The target was the DUF1254 domain-containing protein from Novosphingobium arvoryzae.

Target sequence: MNAGLKYALAFALAAGAGHVGTIVAAPFAIMHVVTGKMSQDRTAINRFVFGERVTQNSRNVVRPSPDLAYSSCVYDLSEGPLLVTAPPSPDNGYVSLSVFDARTDNTAVFDSSQFPQGIRFVLAREGQAVAGGDPVVRTSHDTGVILDRRLAPTAERFAAVDKARRMNSCAPL

Starting antibody Fv, with heavy (HC) and light (LC) chains each numbered sequentially: VH: QVQLQESGPGLVAPSQSLSITCTVSGFSLTDYAVNWVRQPPGKGLEWLGMIWYDGDTNYNSALKSRLSISKDNSKSQVFLKMNSLHTDDTARYYCARLLDPRKGYWGQGTTVTVSS VL: DIVLTQSPASLSASVGETVTITCRASGNVYTTLAWYQQKQGKSPQLLVYYAYNLADGVPSRFSGSGSGTQYSLKINSLQPDDFGSYYCQHQTWYTATFGGGTKLEIK

Computed backbone of the complex, before any changes:
């Protein structure tokens, strides 16, 4: 088998994954790469999934920080907006939520410096009605991923942070 | 499917200890926290405490000195122990998964009467 | 710790009426507020989770609302099966608490 065919096949698979998977699979691929071995159902929609602790020797996650705990919510806005919340970490530790649309563009970032009492916002498709005074993030796609990152530089800190992050919510408004 | 079932002594004398077992099925205790809640006759629900997937516990601060929660992951069992019982501890005792976003899971509860 | 204050403590209503039960939190609950129904002699049953979402199998005449420290459960067109006790509940990663309850009785 010649080398050109191998490269062409690899490129076609990568291009196909990018095109076919952007709407549906890309958020799952991001979560898989970031978290390594997952303890929860990776196909859960509009629900947070919590990644295992990252170590310096983790080979399951490309370029993860061993100081961070990662969680994600693969979202689908087709039936309405979502209310997204993340309570504070123990000892006022760093928390951020990043919103990525189906094209993996980072649409918004919220962190604990802006919201020391907890992060709260509504995620909505353009054109969806949203009432109330919560911050609104609008996206042009129905699907994407919300990434939660929390500072957890040691096993002891990770254990405390892991309990707090399980109070995250990503659910219909 | 997910089930929780409590088993306890029924009648206990004051100053003695209460032991209740919660047997779970349909999920692993290494994945979910389990909570204990009680309800005195004709009164409201009172949270007693919880045990996390890794065995860490949290307790109602008013009762903490008398409570102990433990588990055996391999037997799918969670244990509640309460020392120095009073007649006020007469209640129906439940184990539950309280933070399930689609459905709350509660046992049927077991009645414990603290009486001479 | 968060204290949940339910109002009213008891309520009488007729079939077909609409009722609202309120729950006030002593601090921010991050929408981790649930509503439970408990019928006489039964275990509590989840009605609403994350303040707004109906649990599986709950009729659409139930609805949750609220933000910040103020939350409500609304029951439209009461049915005979709706009479019983209602509790709000909040949980953090280290504590949980219930409201004092609201007993809904047939008038």
């Amino acid at each position: 088998m010649n080398a050109g065919l191998k490269y062409a096949l690899a490129f076609a698979l990568a291009a196909g994954a990018g095109h076919v998977g952007t709407i549906v699979a890309a958020p799952f691929a991001i979560m898989h790469v970031v978290t390594g071995k997952m303890s929860q159902d990776r196909t859960a929609i509009n629900r947070f999934v919590f990644g295992e602790r990252v170590t310096q020797n983790s080979r399951n996650v490309v370029r993860p920080s061993p100081d961070l705990a990662y969680s994600s919510c693969v979202y689908d806005l087709s039936e309405g907006p979502l209310l997204v919340t993340a309570p504070p970490s123990p000892d006022n530790g760093y928390v951020s939520l990043s919103v990525f649309d189906a094209r993996t563009d980072n649409t918004a970032v919220f962190d604990s410096s802006q919201f020391p009492q907890g992060i709260r916002f509504v995620l909505a498709r353009e054109g969806q009605a949203v009432a109330g005074g919560d911050p609104v993030v609008r996206t042009s796609h129905d699907t994407g991923v919300i990434l939660d990152r929390r500072l957890a530089p040691t096993a002891e800190r990770f254990a405390a942070v892991d309990k707090a992050r399980r109070m995250n919510s990503c659910a219909p408004l | 499917q997910v089930q929780l079932q409590e088993s306890g002594p029924g009648l206990v004398a004051p100053s003695q200890s209460l032991s209740i077992t919660c047997t779970v099925s349909g999920f692993s205790l290494t994945d979910y926290a389990v909570n204990w809640v009680r309800q005195p006759p004709g009164k409201g629900l009172e949270w007693l405490g919880m045990i996390w997937y890794d065995g860490d516990t949290n307790y109602n601060s008013a009762l903490k000195s008398r409570l102990s929660i433990s588990k055996d992951n391999s037997k799918s069992q969670v244990f509640l122990k309460m020392n120095s019982l009073h007649t006020d501890d007469t209640a129906r005792y439940y184990c539950a998964r309280l933070l399930d976003p689609r459905k709350g899971y509660w046992g049927q509860g077991t009645t414990v009467t603290v009486s001479s | 710790d968060i204290v949940l204050t339910q109002s009213p403590a008891s309520l009488s209503a007729s079939v077909g009426e609409t009722v609202t039960i309120t729950c006030r939190a002593s601090g921010n609950v991050y929408t981790t507020l649930a509503w439970y129904q408990q019928k006489q002699g039964k275990s509590p049953q989840l009605l609403v989770y994350y303040a707004y979402n109906l649990a599986d199998g709950v009729p659409s005449r139930f609805s949750g609302s609220g933000s910040g420290t103020q939350y409500s459960l609304k029951i439209n067109s009461l049915q005979p099966d709706d009479f019983g006790s209602y509790y709000c509940q909040h949980q953090t990663w280290y504590t949980a608490t219930f409201g004092g309850g609201t007993k809904l009785e047939i008038k």

All structures and binding effects were computed, and none has been tested experimentally.

## Step 1: HC L99I

HC L99I, in CDR-H3, was predicted to stabilize the complex and became the template. Both side chains packed against Met167 in a target helix, while LC Tyr52 lost its hydrogen bond to target Arg120. Isoleucine's branching may suit this hydrophobic spot, but the contacts did not explain the gain.

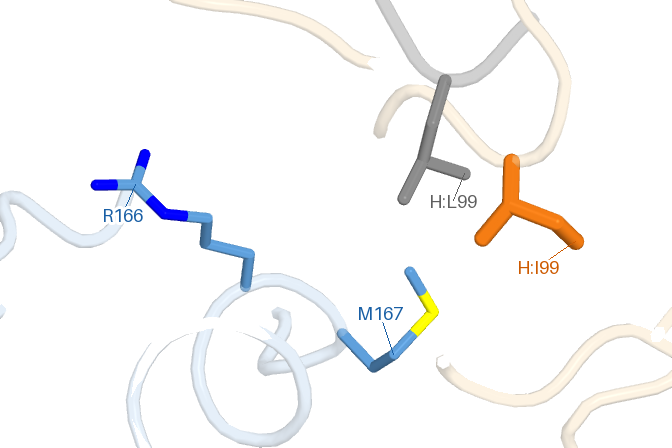
HC L99I near target Arg166 and Met167, with the old side chain gray, the new one orange and target residues blue. These views use one predicted model apiece and draw its polar contacts as dashes; only those that persist from model to model count as bonds in the text.

## Step 2: LC N53I

LC N53I, in CDR-L2, was predicted to destabilize the complex severely. Asn53 had hydrogen-bonded to the backbone of target Pro172, which an isoleucine side chain cannot do. That loss may have mattered in this template, although the variant could not be placed reliably.

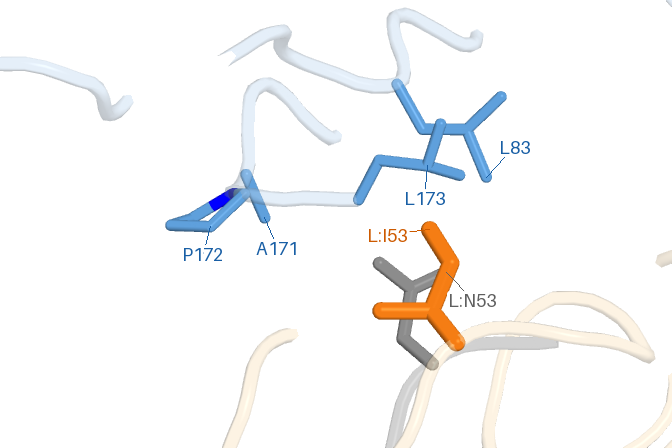
LC N53I overlaid on the template's pose, near target Leu83 and Pro172.

## Step 3: LC N53D

For LC N53D, the prediction was a large destabilization. No dependable binding mode emerged. Aspartate resembles asparagine in shape but is charged and cannot donate a hydrogen bond to the carbonyl of target Pro172, so shape alone appeared insufficient.

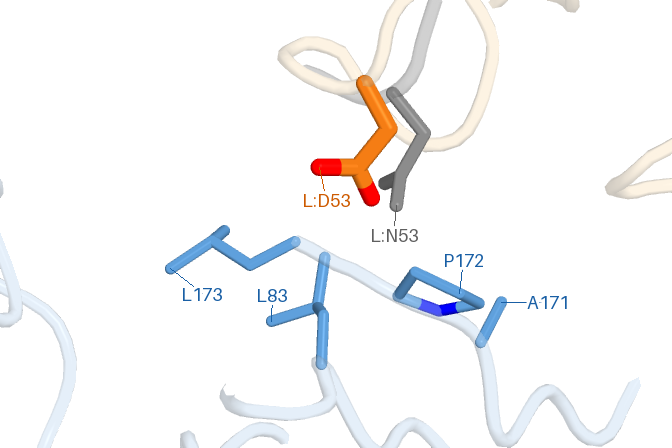
LC N53D overlaid on the template's pose, beside target Ala171, Pro172 and Leu173.

## Step 4: LC N28H and W93M

Together, LC N28H (CDR-L1) and W93M (CDR-L3) left predicted stability about unchanged and were not retained. His28 rested against target Gln117, which Asn28 had only grazed. Met93 kept tryptophan's contacts with target Pro90, Lys163 and Ala164 and added Ala160, suggesting that a flexible hydrophobic chain could cover this patch.

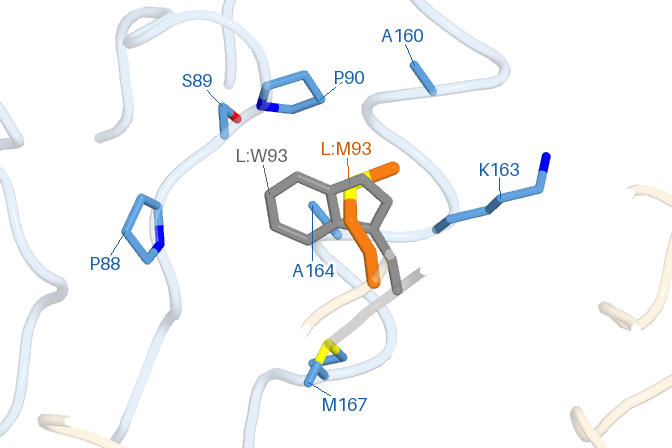
LC W93M among target Pro90, Ala160, Lys163 and Ala164.

## Step 5: LC Y30N, Y49F and N53I

The combination of LC Y30N, Y49F and N53I was predicted to stabilize the complex, and all three were carried forward. In CDR-L1, Tyr30 had lain against target Pro88, Gln117 and Gly118, whereas the smaller Asn30 hydrogen-bonded to the Gly118 backbone. Framework Phe49 brushed target Ala171, where tyrosine had made no consistent contact. Ile53 traded the bond to target Pro172 for hydrophobic packing on Leu83, and HC Arg102 gained a hydrogen bond to the target Cys170 backbone.

Since N53I alone had been strongly unfavorable, its effect apparently depended on one or both accompanying mutations.

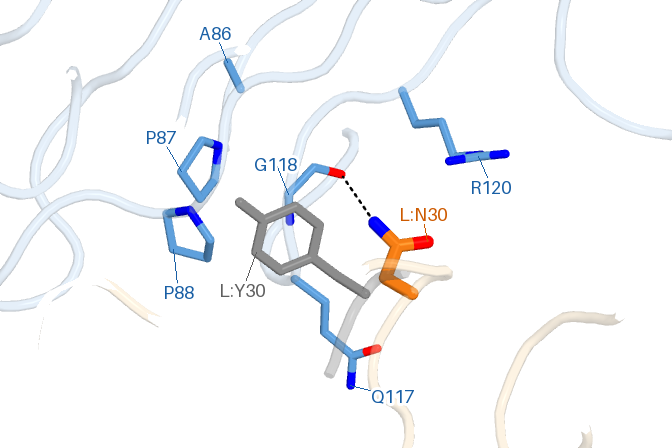
LC Y30N beside target Pro88, Gln117 and Gly118.

## Step 6: HC I99L, LC I53V and W93F

HC I99L with LC I53V and W93F was predicted to destabilize the complex. Ile99 had by now reached target Arg166 as well as Met167, but leucine touched only Met167. Val53 contacted target Leu173 instead of Leu83, and Phe93 kept Pro90 and Ala164 but lost Lys163. HC Arg102 also lost its bond to target Cys170, while LC Tyr50 gained one to Thr85. Reduced packing was a plausible cause, consistent with the earlier preference for Ile99.

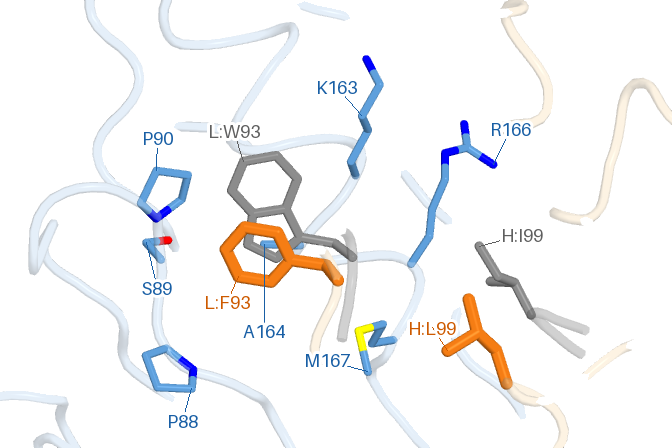
LC W93F and HC I99L near target Pro90, Lys163, Arg166 and Met167.

## Step 7: HC Y53F, D54Y and LC T31D

A large predicted destabilization followed HC Y53F and D54Y (CDR-H2) with LC T31D (CDR-L1). In the template, Tyr53 hydrogen-bonded to target Asp162, Asp54 formed a salt bridge with Lys163, and Thr31 bonded to Arg120. The HC mutations removed the hydroxyl and charge that gripped the target helix, a possible cause, but the variant's position was too uncertain to assign contacts.

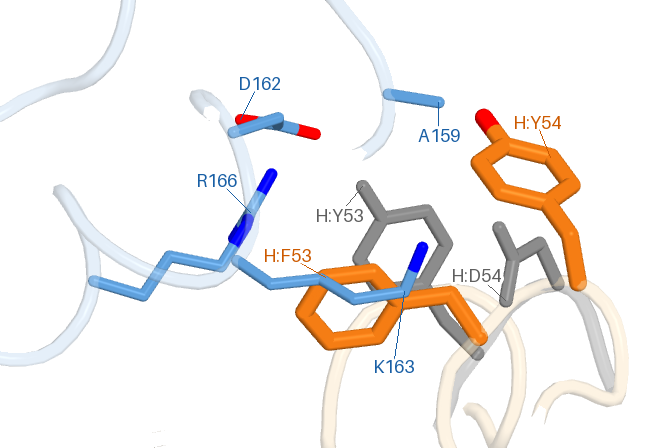
HC Y53F and D54Y overlaid on the template's pose, near target Asp162 and Lys163.

## Step 8: HC D56H, LC Y50W and Y52P

HC D56H (CDR-H2) plus LC Y50W and Y52P (CDR-L2) was predicted to destabilize the complex greatly. No credible arrangement was found. Asp56 had supplied a second salt bridge to target Lys163. Tyr50 had packed on target Leu83 and Ser169, and Tyr52 had hydrogen-bonded to Arg120 and Asp134. The lost charge, tryptophan's bulk or proline's constraint on the loop could each have contributed.

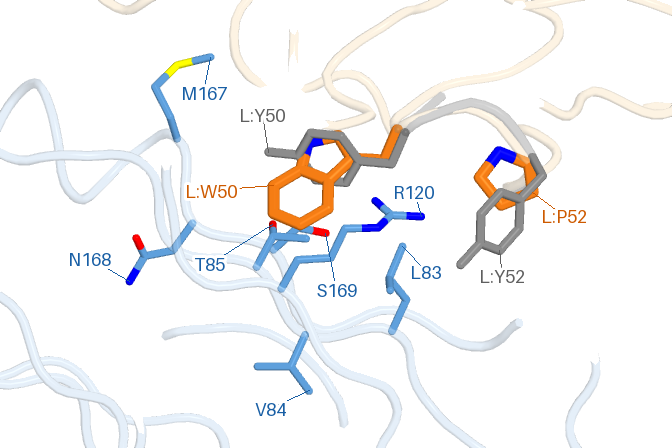
LC Y50W and Y52P overlaid on the template's pose, near target Leu83, Arg120 and Ser169.

## Step 9: HC D54Q, D56Y and R102V

With HC D54Q, D56Y and R102V, the complex was predicted to be much less stable. Its geometry remained uncertain. Both carboxylates that had paired with target Lys163 were gone, as was the CDR-H3 arginine that had bonded to the Cys170 backbone and packed on Ala171. Leaving the lysine without an acidic partner was one likely cost.

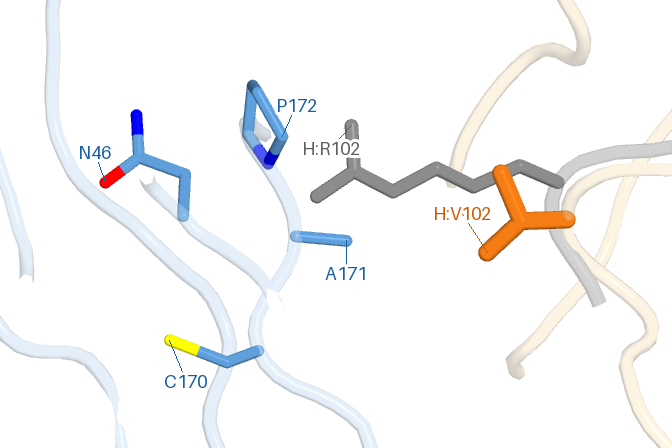
HC R102V overlaid on the template's pose, near target Cys170 and Ala171.

## Step 10: LC T31G and Y50T

LC T31G and Y50T were predicted to stabilize the complex substantially, and the pair entered the template. Thr31 had packed on and hydrogen-bonded to target Arg120, which Gly31 scarcely reached. Tyr50 had contacted target Leu83, Ser169 and the Met167 backbone, whereas Thr50 bonded to Arg120 through its own backbone. LC Tyr52 shifted its packing from target Arg120 to Leu83. The smaller residues may have let the loops settle better against the target strands, though neither mutation was tested alone.

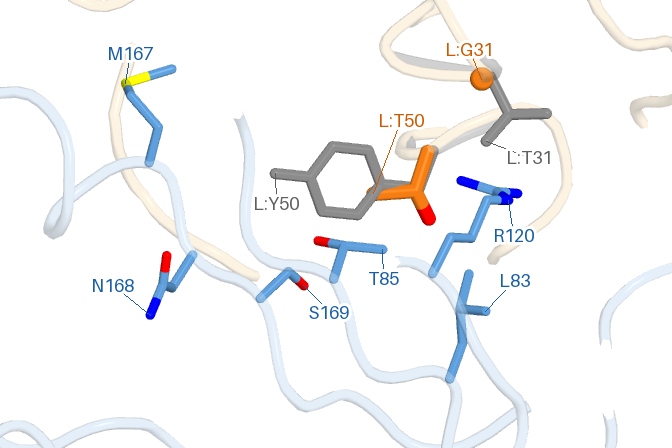
LC Y50T and T31G near target Leu83, Arg120 and Ser169.

## Step 11: LC W93Y

LC W93Y was predicted to be roughly neutral for the complex, and tryptophan stayed. Tyrosine covered the same target residues, Pro90, Lys163 and Ala164, suggesting that this surface did not specifically require an indole ring.

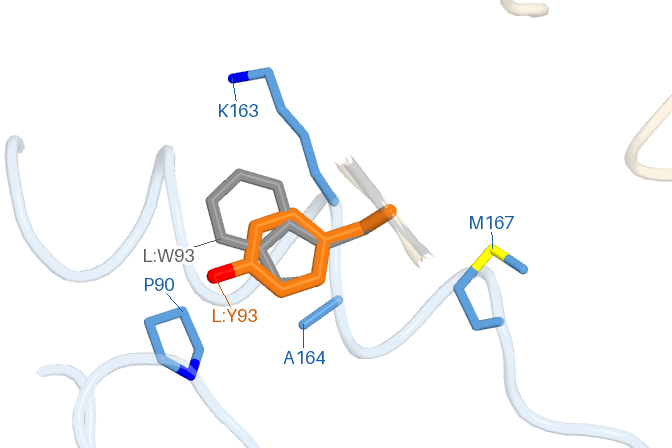
LC W93Y against target Pro90, Lys163 and Ala164.

## Step 12: HC R102I

Predicted stability hardly changed with HC R102I, which was not adopted. Arg102 had bonded to the backbone of target Asn46 in this template, while isoleucine only skimmed Arg47. The arginine's partners had varied between models, and its bond appeared dispensable, pointing toward the aspartates as the more important losses in step 9.

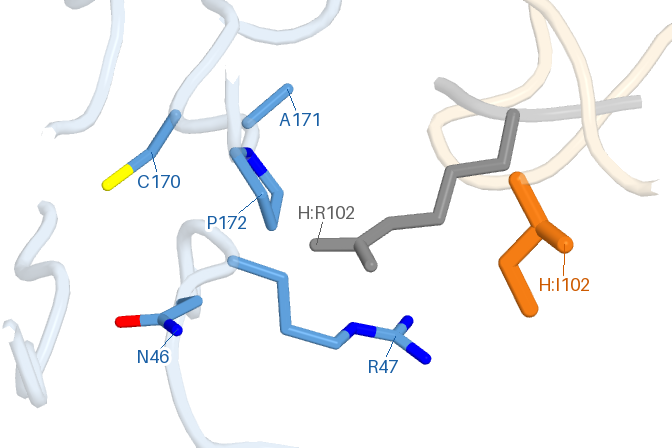
HC R102I near target Asn46 and Arg47.

## Step 13: HC Y53F, LC G31H and Y52L

HC Y53F combined with LC G31H and Y52L was predicted to destabilize the complex markedly. The antibody shifted, and HC Phe53 lay against target Arg53 instead of Asp162, Lys163 and Arg166. LC His31 made no lasting contact, nor did Leu52, where tyrosine had packed on target Leu83 and Leu173 and bonded to Asp134. LC Asn30, Thr50 and Ile53 also lost contacts. Removing two hydrogen-bonding tyrosines, or crowding position 31, may have dislodged the interface.

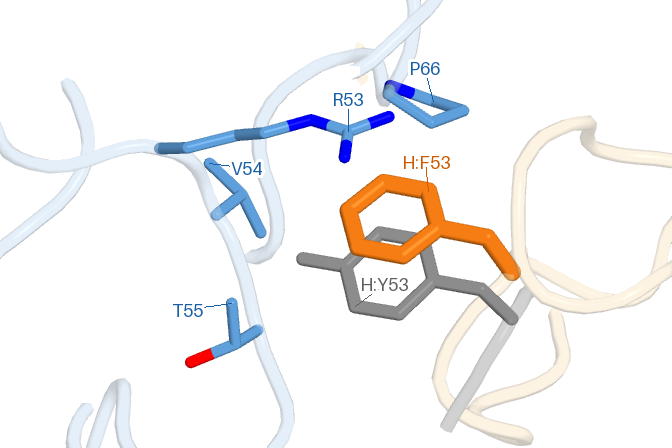
HC Y53F near target Arg53, Val54, Thr55 and Pro66, with the previous binder overlaid on the new pose.

## Step 14: HC N58D, I99G and LC I53T

HC N58D (CDR-H2) and I99G with LC I53T produced a large predicted destabilization. The variant could not be positioned with confidence. Asn58 had made no regular target contact, but glycine removed the side chain covering target Met167, and threonine put a polar group where Ile53 had met Leu83 and Leu173. Lost hydrophobic packing offered a reasonable explanation.

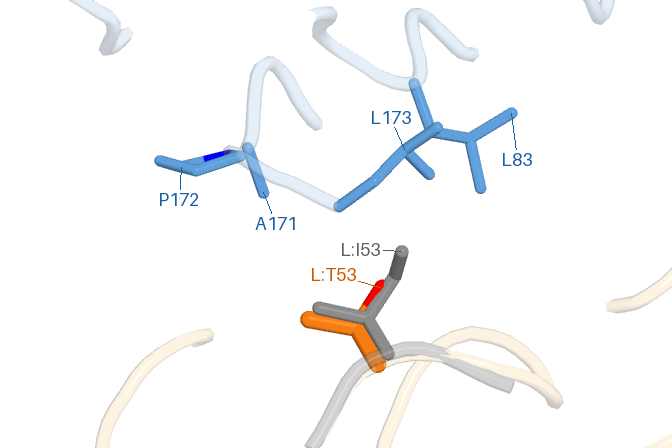
LC I53T overlaid on the template's pose, near target Leu83 and Leu173.

## Final design

The step 10 template was the best design, carrying HC L99I and LC Y30N, T31G, Y49F, Y50T and N53I. It was predicted to form a much more stable complex than the starting antibody, with a confidently modeled interface.

Final sequence: VH: QVQLQESGPGLVAPSQSLSITCTVSGFSLTDYAVNWVRQPPGKGLEWLGMIWYDGDTNYNSALKSRLSISKDNSKSQVFLKMNSLHTDDTARYYCARLIDPRKGYWGQGTTVTVSS VL: DIVLTQSPASLSASVGETVTITCRASGNVNGTLAWYQQKQGKSPQLLVFTAYILADGVPSRFSGSGSGTQYSLKINSLQPDDFGSYYCQHQTWYTATFGGGTKLEIK

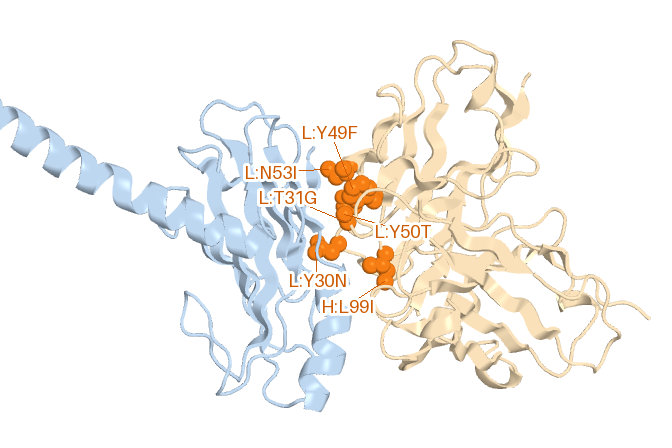
The final complex, with the target pale blue, the binder pale orange and mutated side chains as orange spheres.

Along the target helix, the predictions favored acidic HC Asp54 and Asp56 at Lys163, aromatic HC Trp52 against Lys163 and Arg166, HC Tyr53 bonded to Asp162, and HC Ile99 on Met167. At LC 93, tryptophan or tyrosine covered target Pro90, Lys163 and Ala164 about equally well, and HC 102 tolerated isoleucine.

Across the target strands and adjacent loops, they favored small residues at LC 31 and 50 beside Arg120, LC Asn30 bonded to the Gln117 and Gly118 backbone, and LC Phe49 on Ala171. LC Tyr52 and Ile53 covered target Leu83 and Leu173, with the tyrosine also bonding to Asp134, but Ile53 was favored only alongside other mutations.

The predictions argued against removing the CDR-H2 aspartates, replacing HC Tyr53 or LC Tyr52, enlarging LC 31 or 50, and shrinking either isoleucine, although those warnings came from mutations tested in combination.